An arginine stood on a strand of the target, the ribonuclease P protein component from Sphingobacteriaceae, in a site that mixed basic side chains with aromatic and aliphatic ones.

The target sequence was: MNTFHKEERLCSRKYLDLLFKNGSSFLLYPFRISYLFVPEAAAFPAQIVINVAKKRYKRAVDRNLLKRRTREVYRLHKQEFLYQHLAQPDRQLLLAVQFVGKQKYAFPFLEKKLCAALKKLTTSLEDVQGS

The starting design, a minibinder of 79 residues, was: GRYSRRELDRLVDRHEDVLYDFLHIEAPEPAVSEALRERYFRRAERAARGVGELLALHPGDRKVRMVHRELREALAEAQ

Co-folded model of the target and the binder:
């Protein structure tokens, strides 16, 4: 069953500040991905925030539509494309997904691109040399 | 530097918008004419030079560095 619990939502101001100040990022149009590991033992391997900038979509209905579509893609694919590659119980991934697209793309396009972005993210995590 | 925070934000945002226009025409529409693709590529090249000049004046600015890198990567990938 594909779920999305409250604990998977990135809401902490402290963690958001850390993510945007210290995190790594890349662009895979129409998404910008920002990410950072923090020392956190939690029930879920990641916390996510999904944003659509008001300067690009002035109507709340449009921003909410894009957020809902993006969240649904994440909910359906996070296990296969992200969670199964996160195997460190003492760390949690902070993840920001910003939609920067020039139009309100339909669900299949968003699905293709977000899955590709999650694959690129896990490839980047595998390249990290660490203890 | 040469630009105020407000002026720098405005100029960087403009170049970022050119990047997104270029990436939009590269998205799933393979029917885009070669002339249109070339026009947007040249616009992106000009934006990369413009944000490069901003980077020279504001080398510590995080957004300028990010947008410059993203423009350079997008242009390289499209060649």
């Amino acid at each position: 069953m594909n779920t999305f619990h409250k604990e998977e939502r990135l809401c902490s101001r402290k963690y958001l500040d850390l993510l945007f100040k210290n995190g790594s990022s890349f662009l895979l149009y129409p998404f910008r991905i920002s990410y950072l590991f923090v020392p956190e033992a939690a029930a879920f391997p990641a916390q996510i925030v999904i944003n659509v900038a008001k300067k690009r979509y002035k109507r709340a209905v449009d921003r909410n539509l894009l957020k809902r579509r993006t969240r649904e893609v994440y909910r359906l694919h996070k296990q296969e494309f992200l969670y199964q590659h996160l195997a460190q119980p003492d760390r949690q991934l902070l993840l920001a997904v910003q939609f920067v697209g020039k139009q309100k793309y339909a669900f299949p396009f968003l699905e293709k691109k977000l899955c590709a972005a999650l694959k690129k993210l896990t490839t980047s995590l595998e390249d990290v040399q660490g203890s | 530097g040469r630009y105020s925070r407000r002026e720098l934000d405005r100029l960087v945002d403009r170049h970022e918008d050119v990047l997104y226009d270029f990436l939009h025409i590269e998205a799933p529409e393979p029917a885009v004419s070669e002339a249109l693709r070339e026009r947007y590529f040249r616009r992106a090249e000009r934006a990369a030079r413009g944000v490069g000049e901003l980077l020279a004046l504001h080398p510590g600015d995080r957004k300028v560095r990010m947008v410059h890198r993203e423009l350079r990567e997008a242009l390289a990938e499209a060649q």

That arginine was target R32, and the binder met it with E16 and Y20 from helix 1 and M66 and E70 from helix 3. Every structure here was modelled, and every effect on binding came from a calculation rather than a laboratory measurement.

## Candidate 1: position 24

We began with H24->W in binder helix 1, and the predicted effect was negative. The histidine had rested against target Y29, K102, Q103 and Y105, hydrogen bonding to Y105. Tryptophan gave no reliable pose, so a poor fit for the larger ring was only an inference.

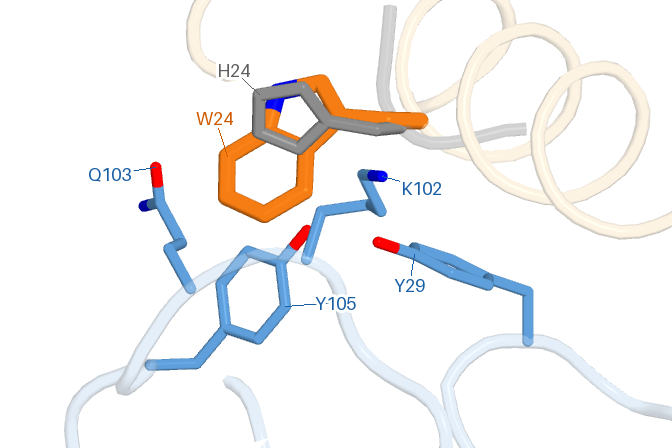
H24->W is overlaid on the earlier pose, with the old side chain gray, the new one orange, and target Y29, K102, Q103 and Y105 blue. Throughout, dashed lines are the polar contacts of just the one model drawn; the text counts only contacts that most of the models share.

## Candidate 2: position 66

In helix 3, M66->D had a strongly negative predicted effect. Methionine had lain against target R32. You might expect an acid to suit that neighbor, but the complex could not be modelled with confidence. Perhaps aspartate was too short and polar to replace the packing.

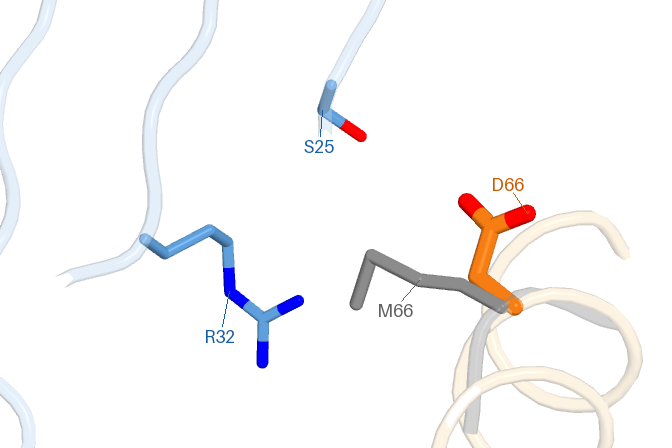
M66->D is overlaid on the earlier pose beside target S25 and R32.

## Candidate 3: position 21

For D21->S, in helix 1, the predicted effect was positive. A salt bridge to target K102 became a hydrogen bond. Binder D17 already paired with that lysine, so a small neutral partner may have been enough. This candidate became the current lead.

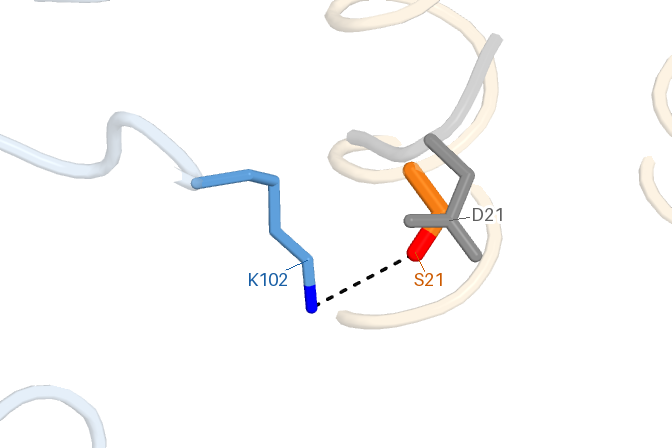
D21->S is shown with target K102.

## Candidate 4: position 17

One turn along the helix, D17->Y was strongly negative in the prediction. Aspartate had formed salt bridges with target R56 and K102, and tyrosine left the binder's placement uncertain. That basic patch probably needed the compensating charge, or could not accommodate a ring.

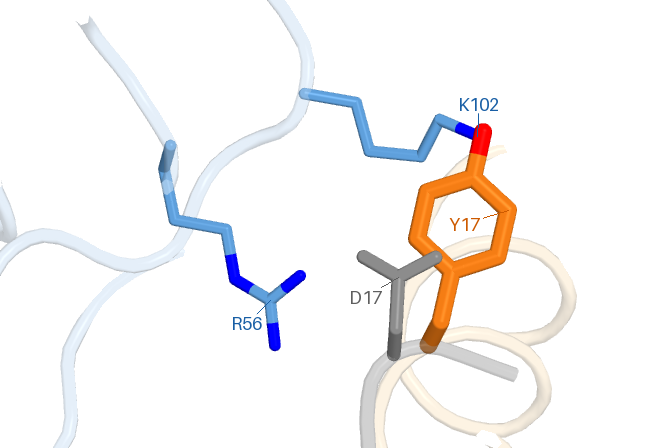
D17->Y is shown with target R56 and K102.

## Candidate 5: position 70

The charge reversal E70->R, in helix 3, also had a large negative predicted effect. Glutamate had touched target L27 and paired with R32. No dependable pose emerged, but repulsion between the new arginine and R32 was a plausible cause.

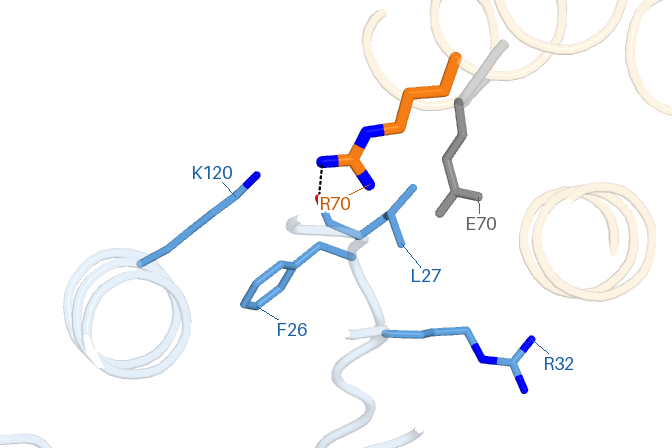
E70->R appears among target F26, L27, R32 and K120.

## Candidate 6: position 20

With Y20->R in helix 1, the predicted effect was negative. Tyrosine had nestled among target L27, Y29, R56, V100 and K102, with a hydrogen bond to R32. Arginine hydrogen bonded to the backbone of target V100 and G101, but brought its charge against R56 and K102. Binder D17 lost its bridge to K102, while binder R69 gained a hydrogen bond to target S25. The new bonds apparently could not offset repulsion and lost packing.

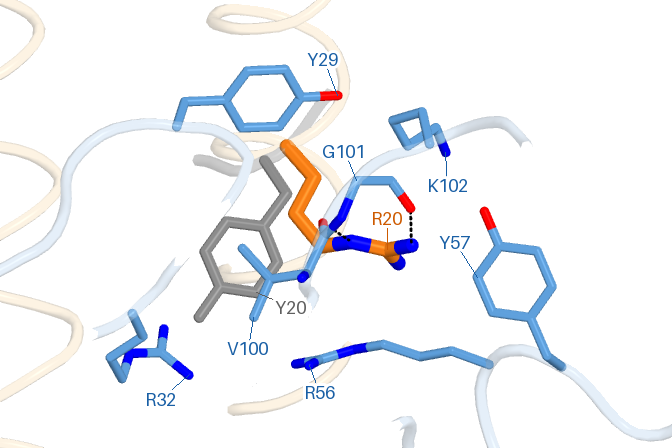
Y20->R is shown with target Y29, R32, R56, V100, G101 and K102.

## Candidate 7: positions 20 and 70

Y20->E and E70->L came together, and their predicted effect was strongly negative. They removed both the tyrosine's broadly packed ring and the acid at 70 that paired with target R32. There was no trustworthy pose, and the blame could not be divided between them.

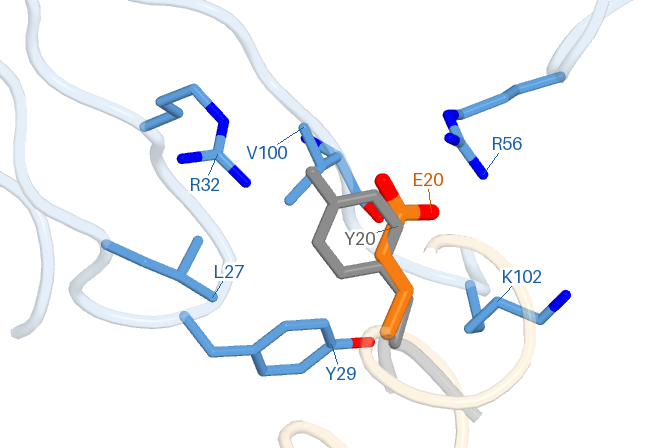
Y20->E is overlaid on the earlier pose among target L27, Y29, R32, R56, V100 and K102.

## Candidate 8: position 13

The predicted effect of D13->W, in helix 1, was neutral. Tryptophan traded a salt bridge with target K55 for packing against it. Binder E16 and Y20 lost contact with target R56, while binder K63 no longer sat near the like charge of K55. These changes may have cancelled, and the current lead stayed.

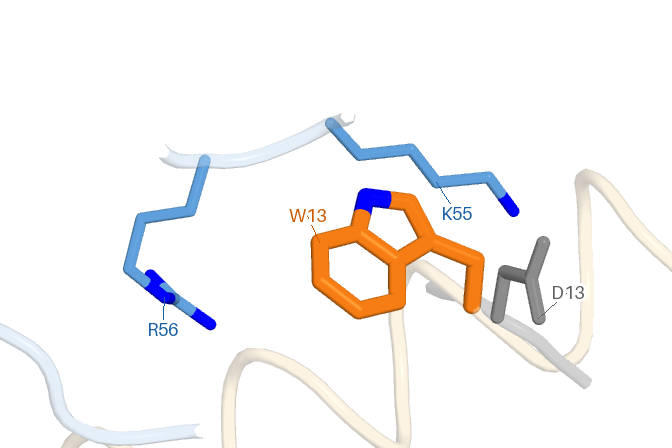
D13->W is shown with target K55 and R56.

## Candidate 9: position 66

M66->Y produced a negative predicted effect. Where methionine had leaned on target R32, tyrosine only grazed R56 and K102. The binder shifted, and its E16, Y20 and E70 all lost their polar bonds to R32, which likely explained the cost.

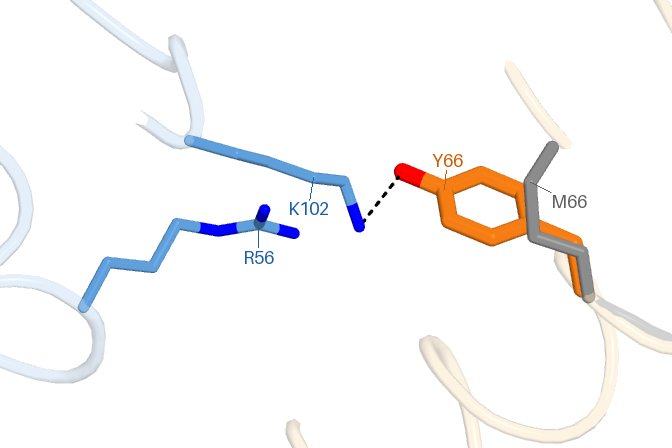
M66->Y is shown near target R56 and K102, with the old binder overlaid on the new pose.

## Candidate 10: position 13

D13->E left predicted binding essentially unchanged. The longer acid kept the salt bridge to target K55, and binder K63 was no longer close to that lysine. This brought no evident benefit, so aspartate remained.

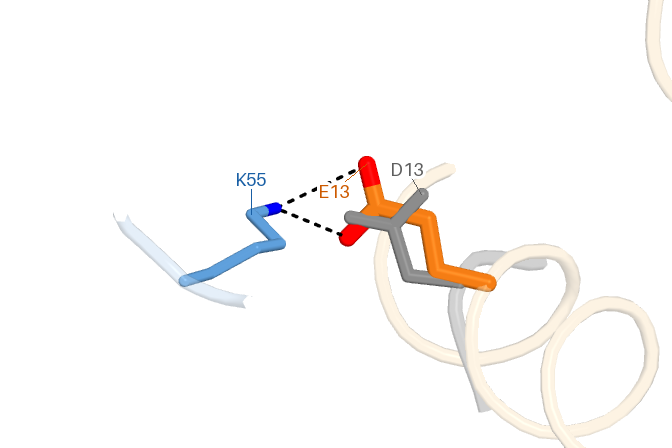
D13->E is shown with target K55.

## Candidate 11: position 27

At the end of helix 1, A27->S had a positive predicted effect. Alanine had only brushed target F109, and serine made no consistent contact in this model, so the contacts did not explain the gain. S27 joined S21 in the current lead.

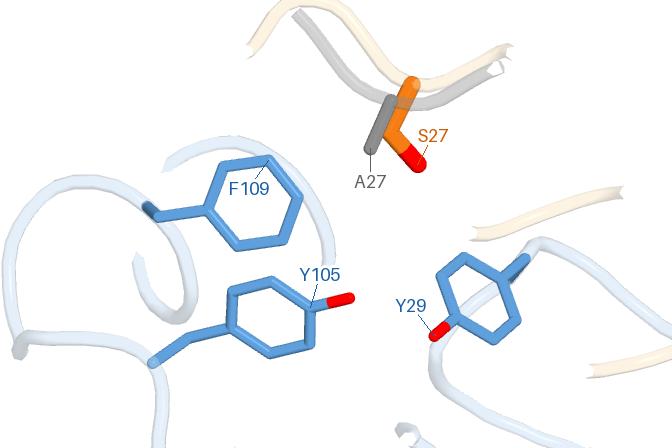
A27->S appears near target Y29, Y105 and F109.

## Candidate 12: positions 20 and 66

For the pair Y20->L and M66->R, the predicted effect was positive. Leucine kept the packing against target Y29, V100 and K102, giving up L27, R56 and the hydrogen bond to R32. Arginine lay against R32 as methionine had, despite the like charge, and binder R69 gained a hydrogen bond to target S25.

Nonpolar packing at 20 and a long, flexible chain at 66 may have preserved what mattered. Neither mutation was tested alone, so neither could take the credit. Both entered the current lead.

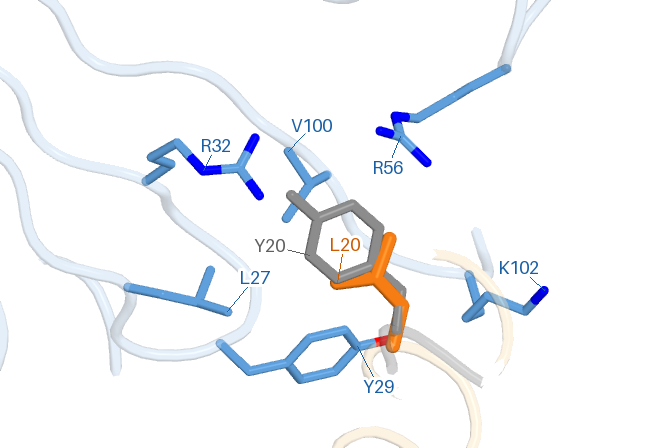
Y20->L is shown among target L27, Y29, R32, R56, V100 and K102.

## Candidate 13: position 28

P28->K, in the loop after helix 1, was also positive in the prediction. Proline had rested on target Y105 and F109, whereas lysine found no lasting partner. Farther away, binder E16 gained a salt bridge to target K55. The benefit may have been indirect, since the local contacts did not account for it. K28 was carried forward.

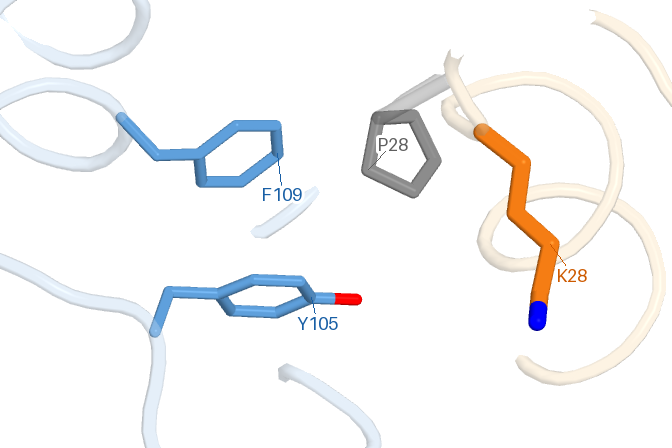
P28->K is shown with target Y105 and F109.

## Candidate 14: position 24

H24->W returned on the updated lead, with a strongly negative predicted effect. Tryptophan still touched target Y29 and K102, but hydrogen bonded to Q103 instead of Y105. Binder L20 came away from Y29 and K102, and binder S27 lost a contact it had by then made with target F109. The larger ring seemed to disturb its neighbors' fit.

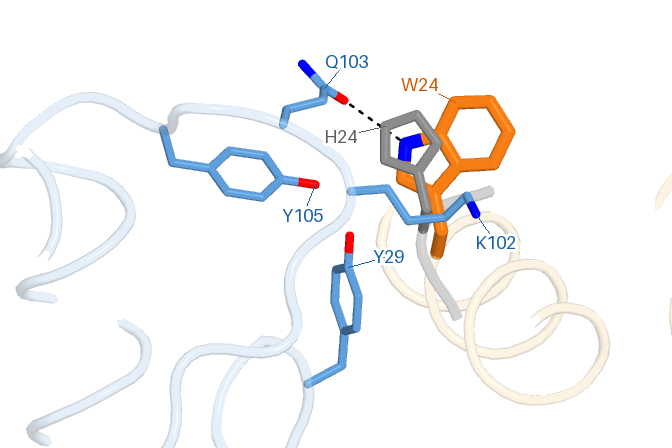
H24->W is shown with target Y29, K102, Q103 and Y105.

## Candidate 15: position 23

L23->I, in helix 1, carried a large negative predicted effect. Leucine had reached target L27 and Y29, while isoleucine reached only Y29. Binder H24 gained a hydrogen bond to Y29, but L20 again lost target Y29 and K102, and S27 lost F109. These side chains are isomers, so shape was the likely issue: isoleucine branches closer to the backbone.

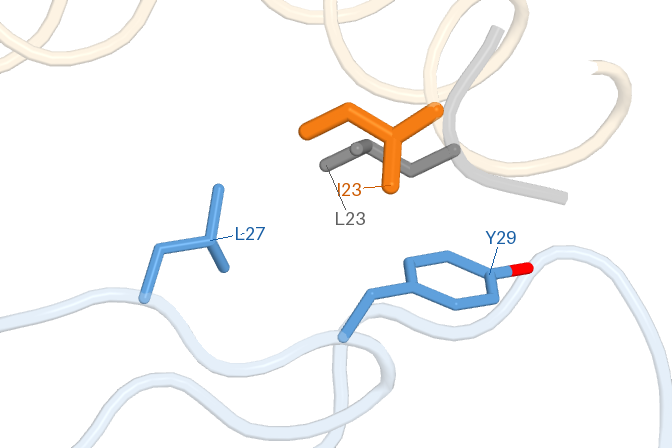
L23->I is shown with target L27 and Y29.

## Candidate 16: position 19

The prediction for L19->K, also in helix 1, was strongly negative. Leucine had covered target L27, and the lysine variant could not be placed reliably. A positive charge probably suited neither that nonpolar contact nor nearby target R32.

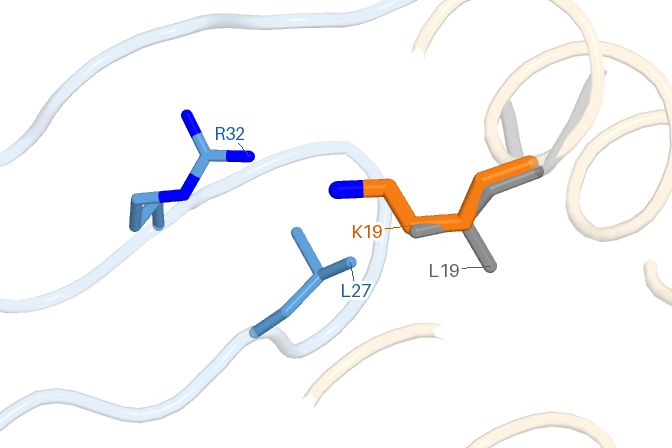
L19->K is overlaid on the earlier pose beside target L27 and R32.

## Candidate 17: position 66

Back in helix 3, R66->W had a strongly negative predicted effect. Arginine had contacted target R32, whereas tryptophan spread across S25, F26, L27 and R32 and hydrogen bonded to S25. Binder L20 also reached L27. Yet binder E16 lost its salt bridges to target R32, K55 and R56, suggesting that the extra packing displaced more valuable charge pairing.

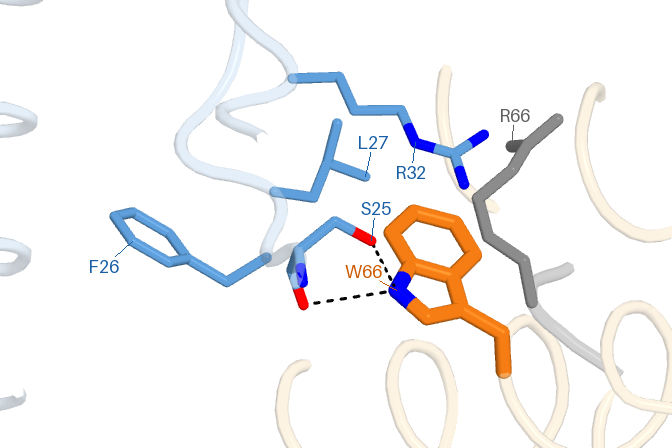
R66->W appears with target S25, F26, L27 and R32.

## Candidate 18: position 13

D13->S was neutral in its predicted effect. Serine gave up the salt bridge to target K55 without finding a stable replacement, and binder E16 lost its K55 bridge too. Pairing with that lysine therefore looked dispensable. The current lead kept D13.

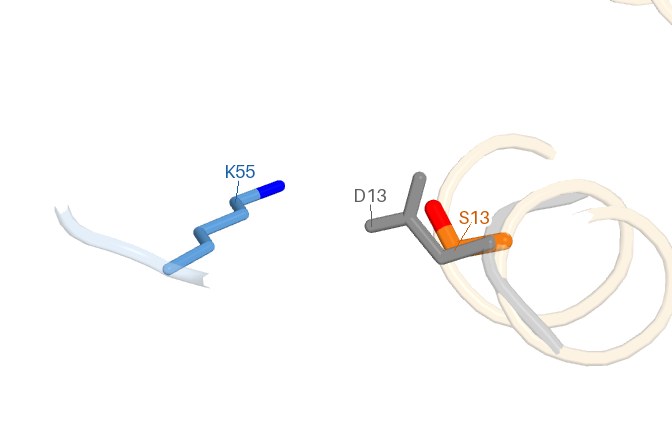
D13->S is shown with target K55.

## Candidate 19: position 16

Shortening a helix 1 acid through E16->D gave a negative predicted effect. Glutamate had bridged target R32, K55 and R56, and aspartate kept only the arginines. Because losing K55 had been tolerated in the previous candidate, poorer geometry toward the arginines may have contributed.

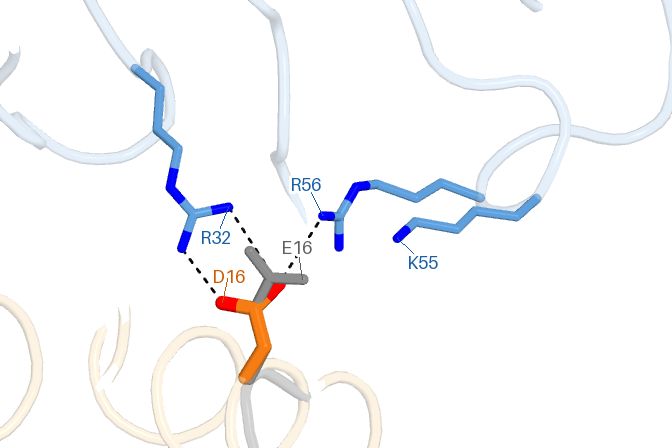
E16->D is shown with target R32, K55 and R56.

## What the predictions favored

The best design was candidate 13, which carried Y20->L, D21->S, A27->S, P28->K and M66->R. Its predicted binding was far better than that of the start, and its interface was modelled with confidence.

Its sequence was: GRYSRRELDRLVDRHEDVLLSFLHIESKEPAVSEALRERYFRRAERAARGVGELLALHPGDRKVRRVHRELREALAEAQ

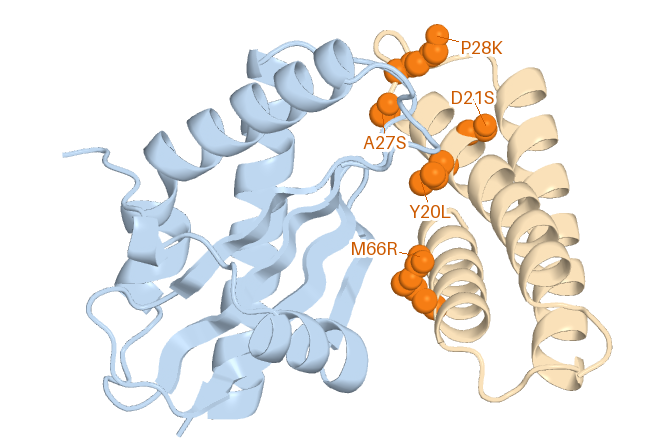
The final complex is shown with the target pale blue, the binder pale orange, and side chains that differ from the start as orange spheres.

So what did this target want? The predictions favored a closely fitted face on helix 1, with leucines at 19, 20 and 23 covering target L27, Y29 and V100, and histidine at 24 bonding to Y105. Around that face they favored acids: glutamate at 16 for target R32 and R56, aspartate at 17 for K102, and glutamate at 70 for R32.

Serine was preferred at 21, and a long, flexible side chain at 66. Serine at 27 and lysine at 28 helped for less clear reasons, while position 13 tolerated every replacement tried. The predictions argued against aromatic bulk at 17 and 66, tryptophan at 24, isoleucine at 23, aspartate at 16 or 66, and positive charge at 19, 20 or 70.